# Substitutions in a minibinder against an ErfK/YbiS/YcfS/YnhG family protein

The target is an ErfK/YbiS/YcfS/YnhG family protein from Hyphomicrobiales.

Target sequence: MLPAAPIQRRRSSAKLVVRALNAASQRGYLVFGPFRVPCALGRGGVKALKREGDMATPRGRFRLRGVVYNSDRGTRPRTALMLRRLRRTDGWCDTPSDRNYNRFVSLPYPKSAERLWREDAVYDIIIVLGYNDVPRIRNRGSAIFIHLARPGFLPTEGCVALRGGDLLRVLQAATRRSEIIIEI

Starting binder: MKEKRIELLREIFEAAKKNGMLSEDEEFDEEEYLAGDKDSAEDLLIFFPDYAPDDFDYEEFIKEQ

All structures and outcomes here come from computation, and none has been measured.

## Mutant 1: F47->N

With F47->N, the binder is predicted to bind about as well as the starting design. Its F47, in helix 3, lies against a broad target patch made of R65, G66, V67, V68, M82, R84, F104 and V128. Asparagine retains M82 and the main-chain hydrogen bond to target R84, and adds a hydrogen bond to the backbone of target R65. Nearby, binder D50 gains a hydrogen bond to target S106.

The new polar contacts may offset the lost surface, or the ring may contribute less than its reach suggests. The starting design remains the incumbent.

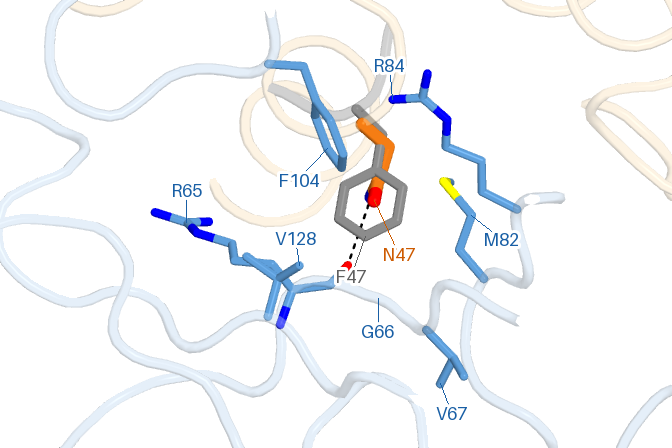
F47->N near target R65, M82, R84 and F104, with the old side chain in gray, the new one in orange and target residues in blue. Only one of the repeated predictions is pictured each time, with dashes for its possible hydrogen bonds; the text counts only contacts that most of the models share.

## Mutant 2: D39->E

D39->E is expected to make little difference. Binder D39, also in helix 3, rests against target R63 and forms a salt bridge with it. The longer glutamate still touches that arginine but loses the bridge despite keeping its charge. This ion pair appears to add little, and the substitution is not kept.

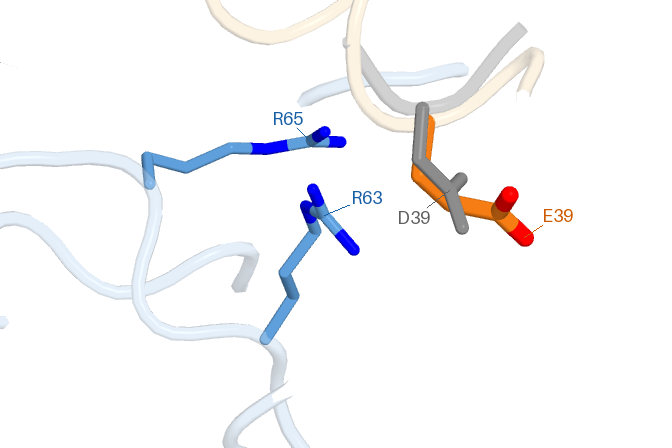
D39->E with target R63 and R65.

## Mutant 3: P49->Y

The P49->Y mutant is predicted to bind better. In helix 3, the binder's proline touches target F104. Tyrosine instead reaches a target loop, where it hydrogen-bonds to N100, and lies against target R103. An aromatic ring with a hydroxyl suits such a surface, offering a flat face to arginine and a polar tip to asparagine.

The neighbors change too. Binder F47 gains contact with target L83, and binder D50 forms a salt bridge with target R84, although it also approaches the negatively charged target D90. Binder D25 loses its bridge to target R76. The benefit may come from both the tyrosine and this local adjustment. The mutant becomes the incumbent.

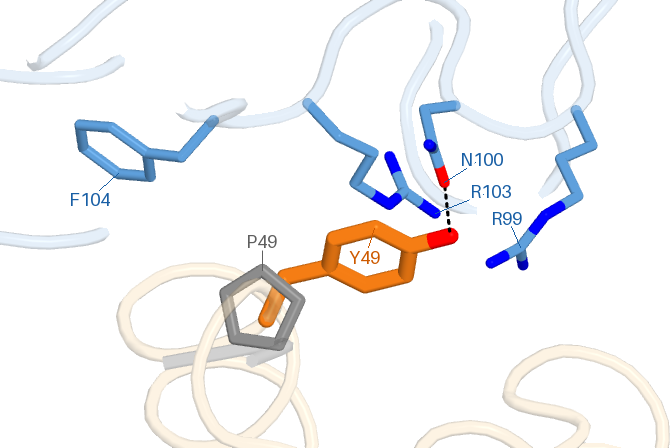
P49->Y beside target R99, N100, R103 and F104.

## Mutant 4: D39->Q

Predicted binding is essentially unchanged by D39->Q. Like glutamate, glutamine stays against target R63 without the aspartate's salt bridge. Since even removing the charge is tolerated, binder position 39 seems to depend little on electrostatics. The incumbent keeps D39.

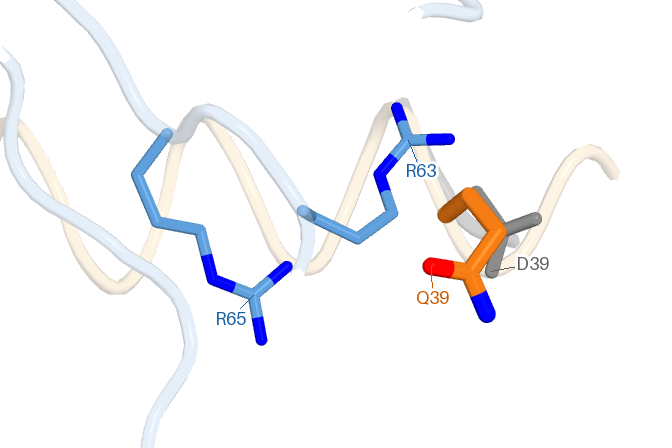
D39->Q alongside target R63 and R65.

## Mutant 5: N19->L

N19->L is expected to hurt badly. Binder N19, at the end of helix 1, hydrogen-bonds through its backbone to target R87, whereas leucine only grazes target R85. The binder settles into a different position. Its G20 and V-shaped side chain aside, the main change is in the following loop, where G20 and M21 lose their backbone hydrogen bonds to target R85 and bond instead to target R76 and L83, respectively.

Asparagine often supports the turn where a helix ends. Leucine may disturb that geometry and so misalign the loop with the target strand, which would explain how a side-chain change costs backbone contacts. N19 stays.

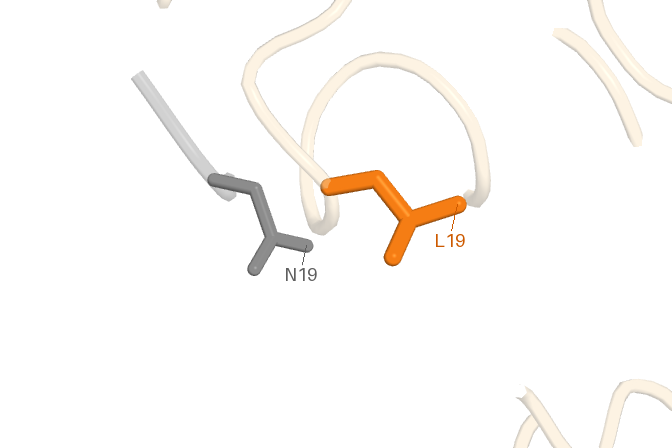
N19->L, with the old binder superimposed on the new pose.

## Mutant 6: M21->Y

The binder is predicted to bind worse with M21->Y. Its loop residue M21 lies against target R84 and R87 and makes a backbone-to-backbone hydrogen bond with target R85. Tyrosine touches all of these arginines, but the backbone bond is gone. Binder E26 also switches its salt bridge from target R76 to R176, and binder D50 loses contact with target F104.

The bulky ring probably keeps the main chains from pairing, and its extra side-chain contact does not appear to compensate. The substitution is dropped.

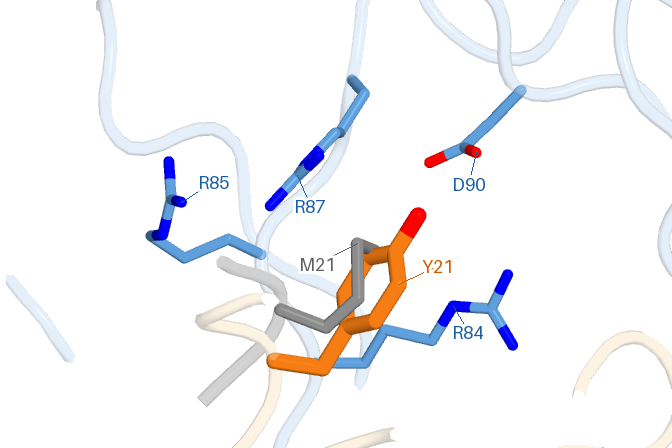
M21->Y among target R84, R85, R87 and D90.

## Mutant 7: D50->L

A much worse predicted binder results from D50->L. In the incumbent, D50 of helix 3 forms a salt bridge with target R84 and touches target F104. Leucine makes only glancing contact with either, and binder F47 loses its contacts with target V68 and L83. Binder D39 gains a bridge to target R177.

Removing the acid ends any repulsion from target D90, but the pairing with R84 seems to matter far more, perhaps because it also seats this end of the helix. D50 is retained.

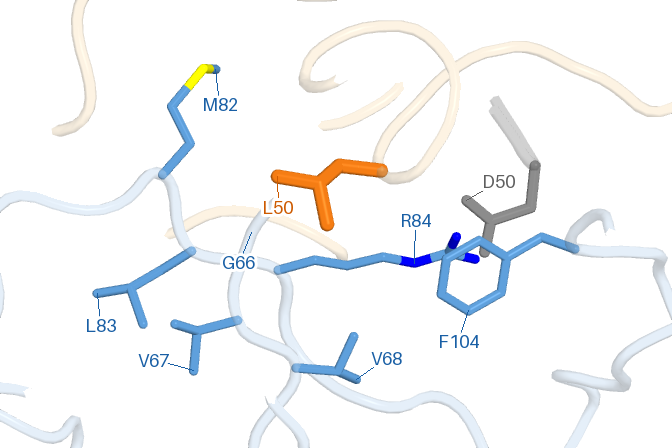
D50->L near target V68, L83, R84 and F104, with the old binder overlaid on the new pose.

## Mutant 8: D43->P

D43->P is predicted to bind far worse. Binder D43 sits within helix 3 and forms salt bridges with target R63 and R65. With proline there, the model finds no reliable placement for the binder, so no new contacts can be described.

Proline removes the charge, but it also lacks the backbone NH needed for helical hydrogen bonding. Distortion of the main contact helix is a likely cause, and this mutant alone says little about the value of the salt bridges. It is discarded.

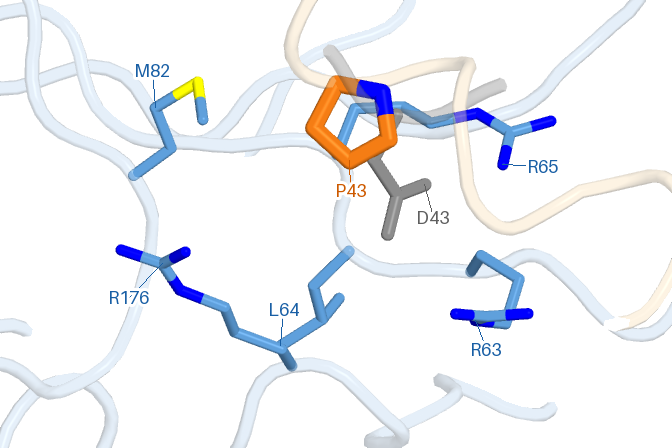
D43->P with target R63, L64, R65, M82 and R176.

## Mutant 9: E59->R

E59->R is expected neither to help nor to hurt appreciably. Binder E59, in helix 4, forms a salt bridge with target R136, while arginine makes no lasting contact with the target. Tolerance of a full charge reversal suggests a peripheral site where the side chain can turn toward solvent. The incumbent is unchanged.

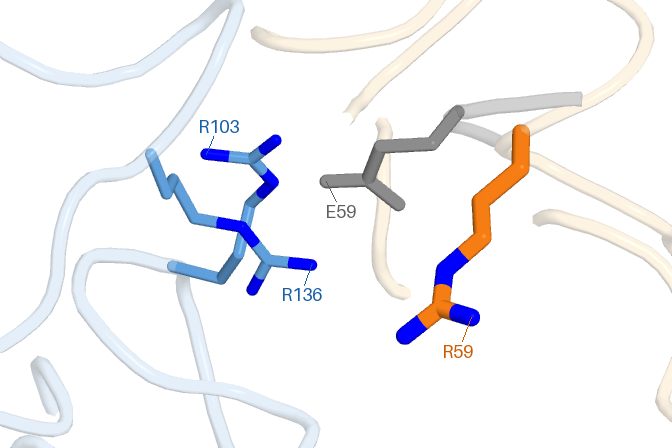
E59->R with target R103 and R136.

## Mutant 10: E59->Y

E59->Y also leaves predicted binding about level. Tyrosine gives up the salt bridge and merely brushes target R136. Acidic, basic and aromatic side chains all fare alike at binder position 59, so it probably carries little of the interface. E59 stays.

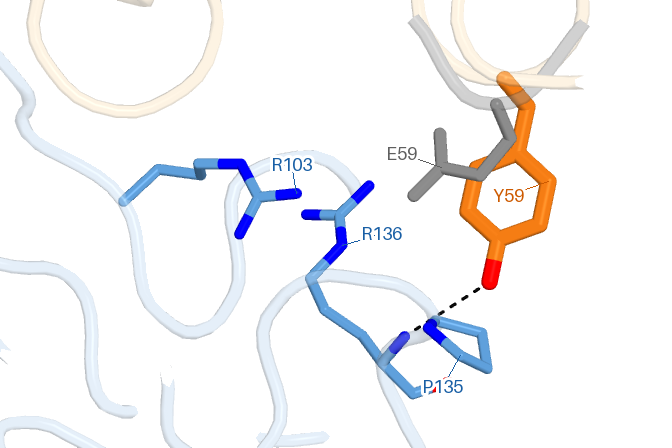
E59->Y near target R103, P135 and R136.

## Mutant 11: M21->V

M21->V is expected to help. Valine preserves methionine's contacts with target R84 and R87 and, unlike tyrosine, its backbone hydrogen bond with target R85. The only change elsewhere is that binder I62 loses contact with target V134.

No new contact accounts for the gain. Valine is compact, less flexible than methionine and comfortable in an extended backbone, so it may hold the binder loop in a shape ready to pair with the target strand. This mutant, carrying P49->Y/M21->V, is the new incumbent.

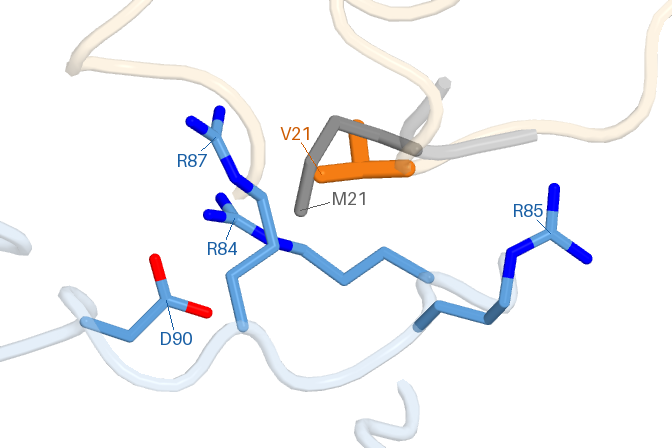
M21->V beside target R84, R85, R87 and D90.

## Mutant 12: V21->W

With V21->W, the binder is predicted to bind much worse. Tryptophan follows the tyrosine pattern: it lies against target R84, R85 and R87 but loses the backbone bond to R85. Again binder E26 trades target R76 for R176.

At this position, methionine and valine permit backbone pairing, while both aromatics break it and the larger one fares very poorly. Limited room beside the target strand is the simplest reading. V21 is kept.

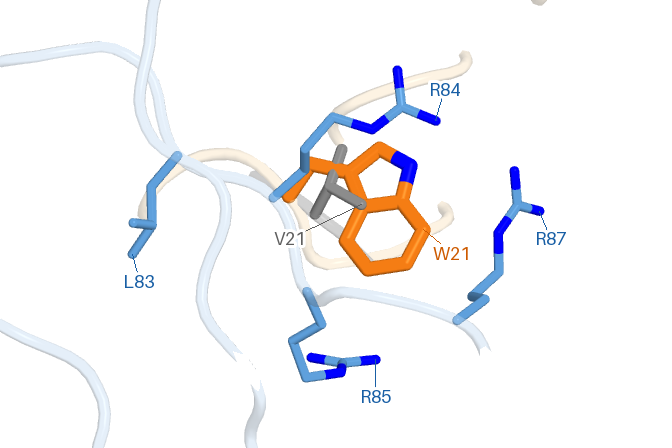
V21->W near target L83, R84, R85 and R87, with the old binder superimposed on the new pose.

## Mutant 13: S40->Q

No clear change in predicted binding follows S40->Q. Binder S40, in helix 3, has no persistent target partner. The longer glutamine reaches the backbone of target R176 and hydrogen-bonds to it, while binder F48 gains contact with target M82. A hydrogen bond from a flexible surface side chain may do little more than replace one to water. The substitution is not carried forward.

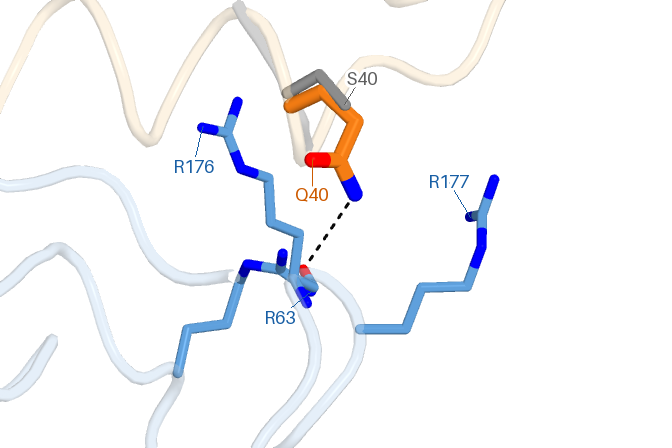
S40->Q with target R63, R176 and R177.

## Mutant 14: Y51->F

The Y51->F mutant is predicted to bind about as well as the incumbent. Binder Y51, in helix 3, only skims target R84 and R87. Without the hydroxyl, the ring rests more fully on R87. Binder D50 gains a salt bridge to that same arginine, and binder E32 gains one to target R10. The hydroxyl seems dispensable, but the added contacts bring no evident benefit, so Y51 remains.

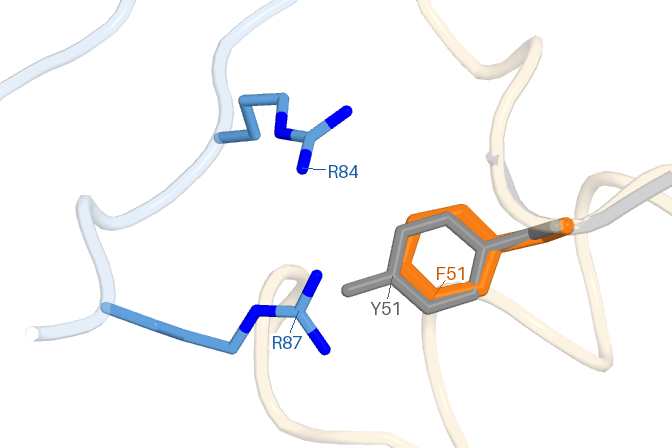
Y51->F beside target R84 and R87.

## Mutant 15: E42->Y

E42->Y is expected to be roughly neutral. Binder E42, in helix 3, touches target R65 and V134 and forms a salt bridge with the arginine. Tyrosine keeps only V134. Elsewhere, binder D29 gains a bridge to target R10 and binder I62 returns to V134, while binder V21 loses contact with target R84. These changes may balance, or binder D43 may already satisfy R65 well enough. The incumbent stands.

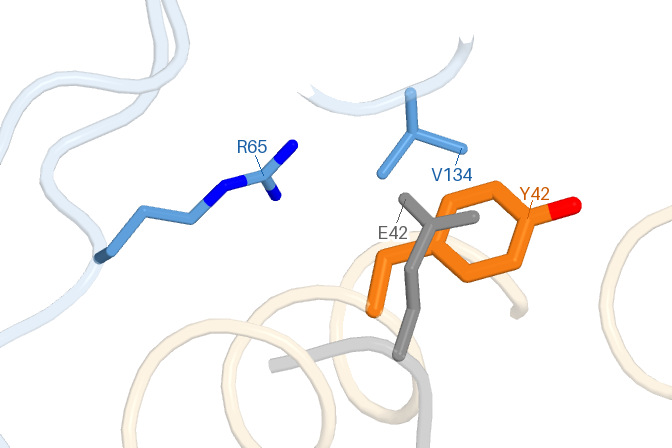
E42->Y with target R65 and V134.

## Mutant 16: D43->S

With D43->S, predicted binding stays much the same. Serine exchanges the salt bridges to target R63 and R65 for a hydrogen bond to R65. Binder I46 gains contact with target R103, and binder I62 with target V134.

The charge at binder position 43 is therefore not essential in the model. This supports the inference that proline's penalty comes mainly from its effect on the helix backbone. D43 stays in the incumbent.

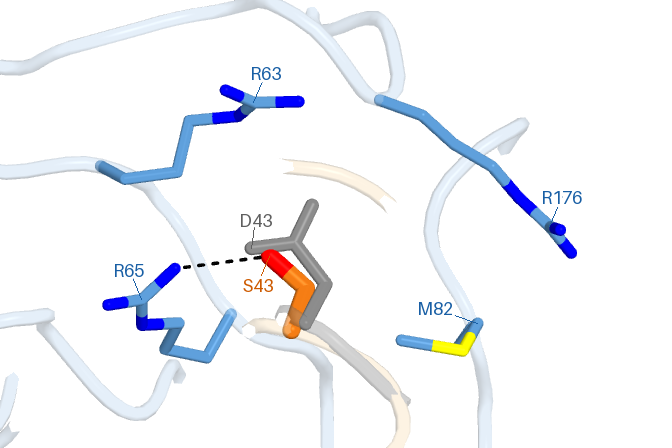
D43->S near target R63, R65, M82 and R176.

## Mutant 17: D39->E

On the incumbent carrying P49->Y/M21->V, D39->E is again expected to have little effect. Glutamate touches target R63 without a salt bridge, as before. This time binder E42 also loses its contacts with target R65 and V134, including its bridge. That is further evidence that individual ion pairs along this part of helix 3 are expendable. The substitution is set aside.

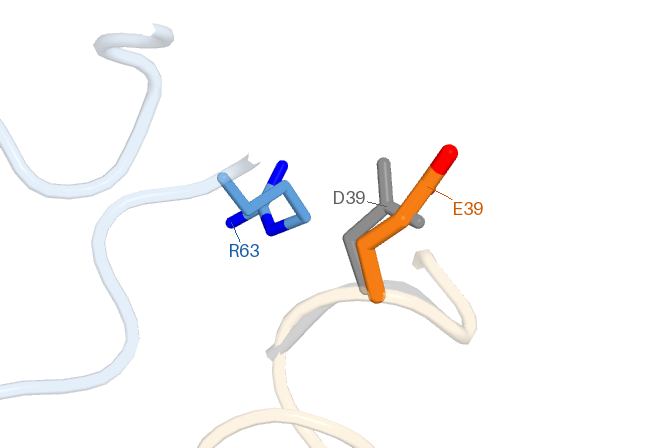
D39->E beside target R63.

## Mutant 18: F47->L

F47->L is predicted to bind better. Leucine retains contact with target G66, M82 and R84, along with the main-chain hydrogen bond to R84, and gives up the ring's contacts with target R65, V67, V68, L83, F104 and V128. Binder D43 now lies against target R63 and R65, and binder D25 regains its salt bridge to target R76. Binder V21 loses contact with target R84.

A smaller hydrophobic side chain may let helix 3 seat more comfortably, though the contacts do not settle the cause. This fits the earlier asparagine mutant, which suggests that the ring is unnecessary. Leucine is similar in shape to asparagine and may better suit the nonpolar surface of target M82, although the two are tested in different backgrounds. This mutant becomes the incumbent.

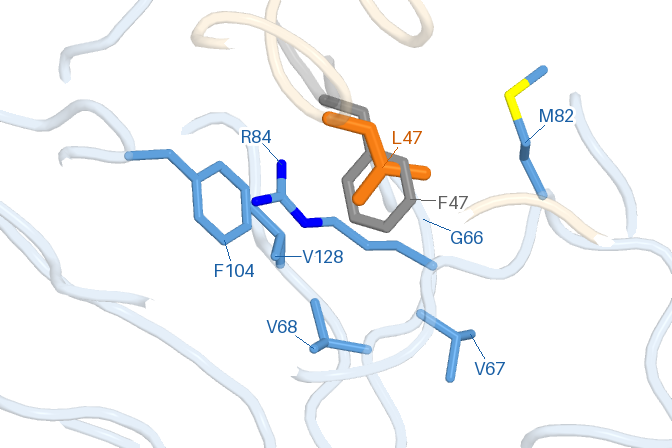
F47->L among target G66, V67, V68, M82, R84, F104 and V128.

## The resulting design: P49->Y/M21->V/F47->L

The best design overall carries P49->Y/M21->V/F47->L. It is predicted to bind far better than the starting binder, and its interface is modelled with confidence.

Final binder: MKEKRIELLREIFEAAKKNGVLSEDEEFDEEEYLAGDKDSAEDLLILFYDYAPDDFDYEEFIKEQ

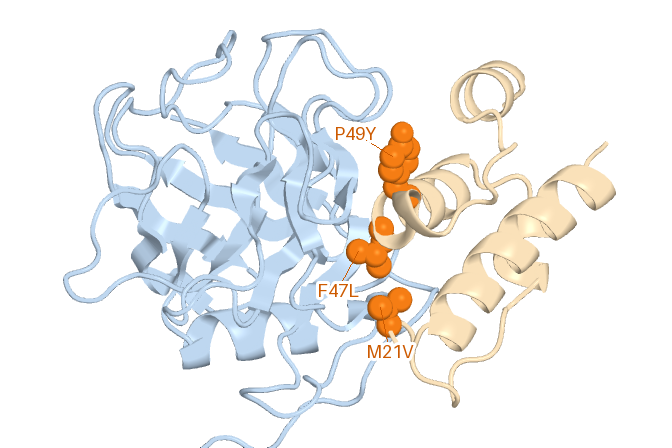
The whole final complex, with the target in pale blue, the binder in pale orange and side chains that differ from the start as orange spheres.

## What the predictions favor against this target

The target presents an arginine-rich surface, and the predictions favor a binder that engages its M82 to R87 segment with both a loop and a helix. In the binder loop, preserve the backbone hydrogen bonds from G20 and position 21 to target R85. Keep N19 ahead of them, where leucine is strongly disfavored. At position 21, compact valine does best, and large aromatics should be avoided.

In binder helix 3, the predictions favor a medium-sized aliphatic residue at 47 against target G66, M82 and R84, a tyrosine at 49 reaching target N100 and R103, and an aspartate at 50 paired with target R84. Avoid leucine at 50 and proline at 43. Binder I46 and F48 also contribute contacts, but their preferences are untested.

The acids at binder positions 39, 42, 43 and 59 complement the target's charge, yet each can be replaced individually with little predicted cost. Extra contacts from binder positions 40 and 51 bring no clear gain. Overall, the predictions favor intact backbone pairing and well-fitted side chains around target R84 over greater bulk or additional salt bridges at the margins.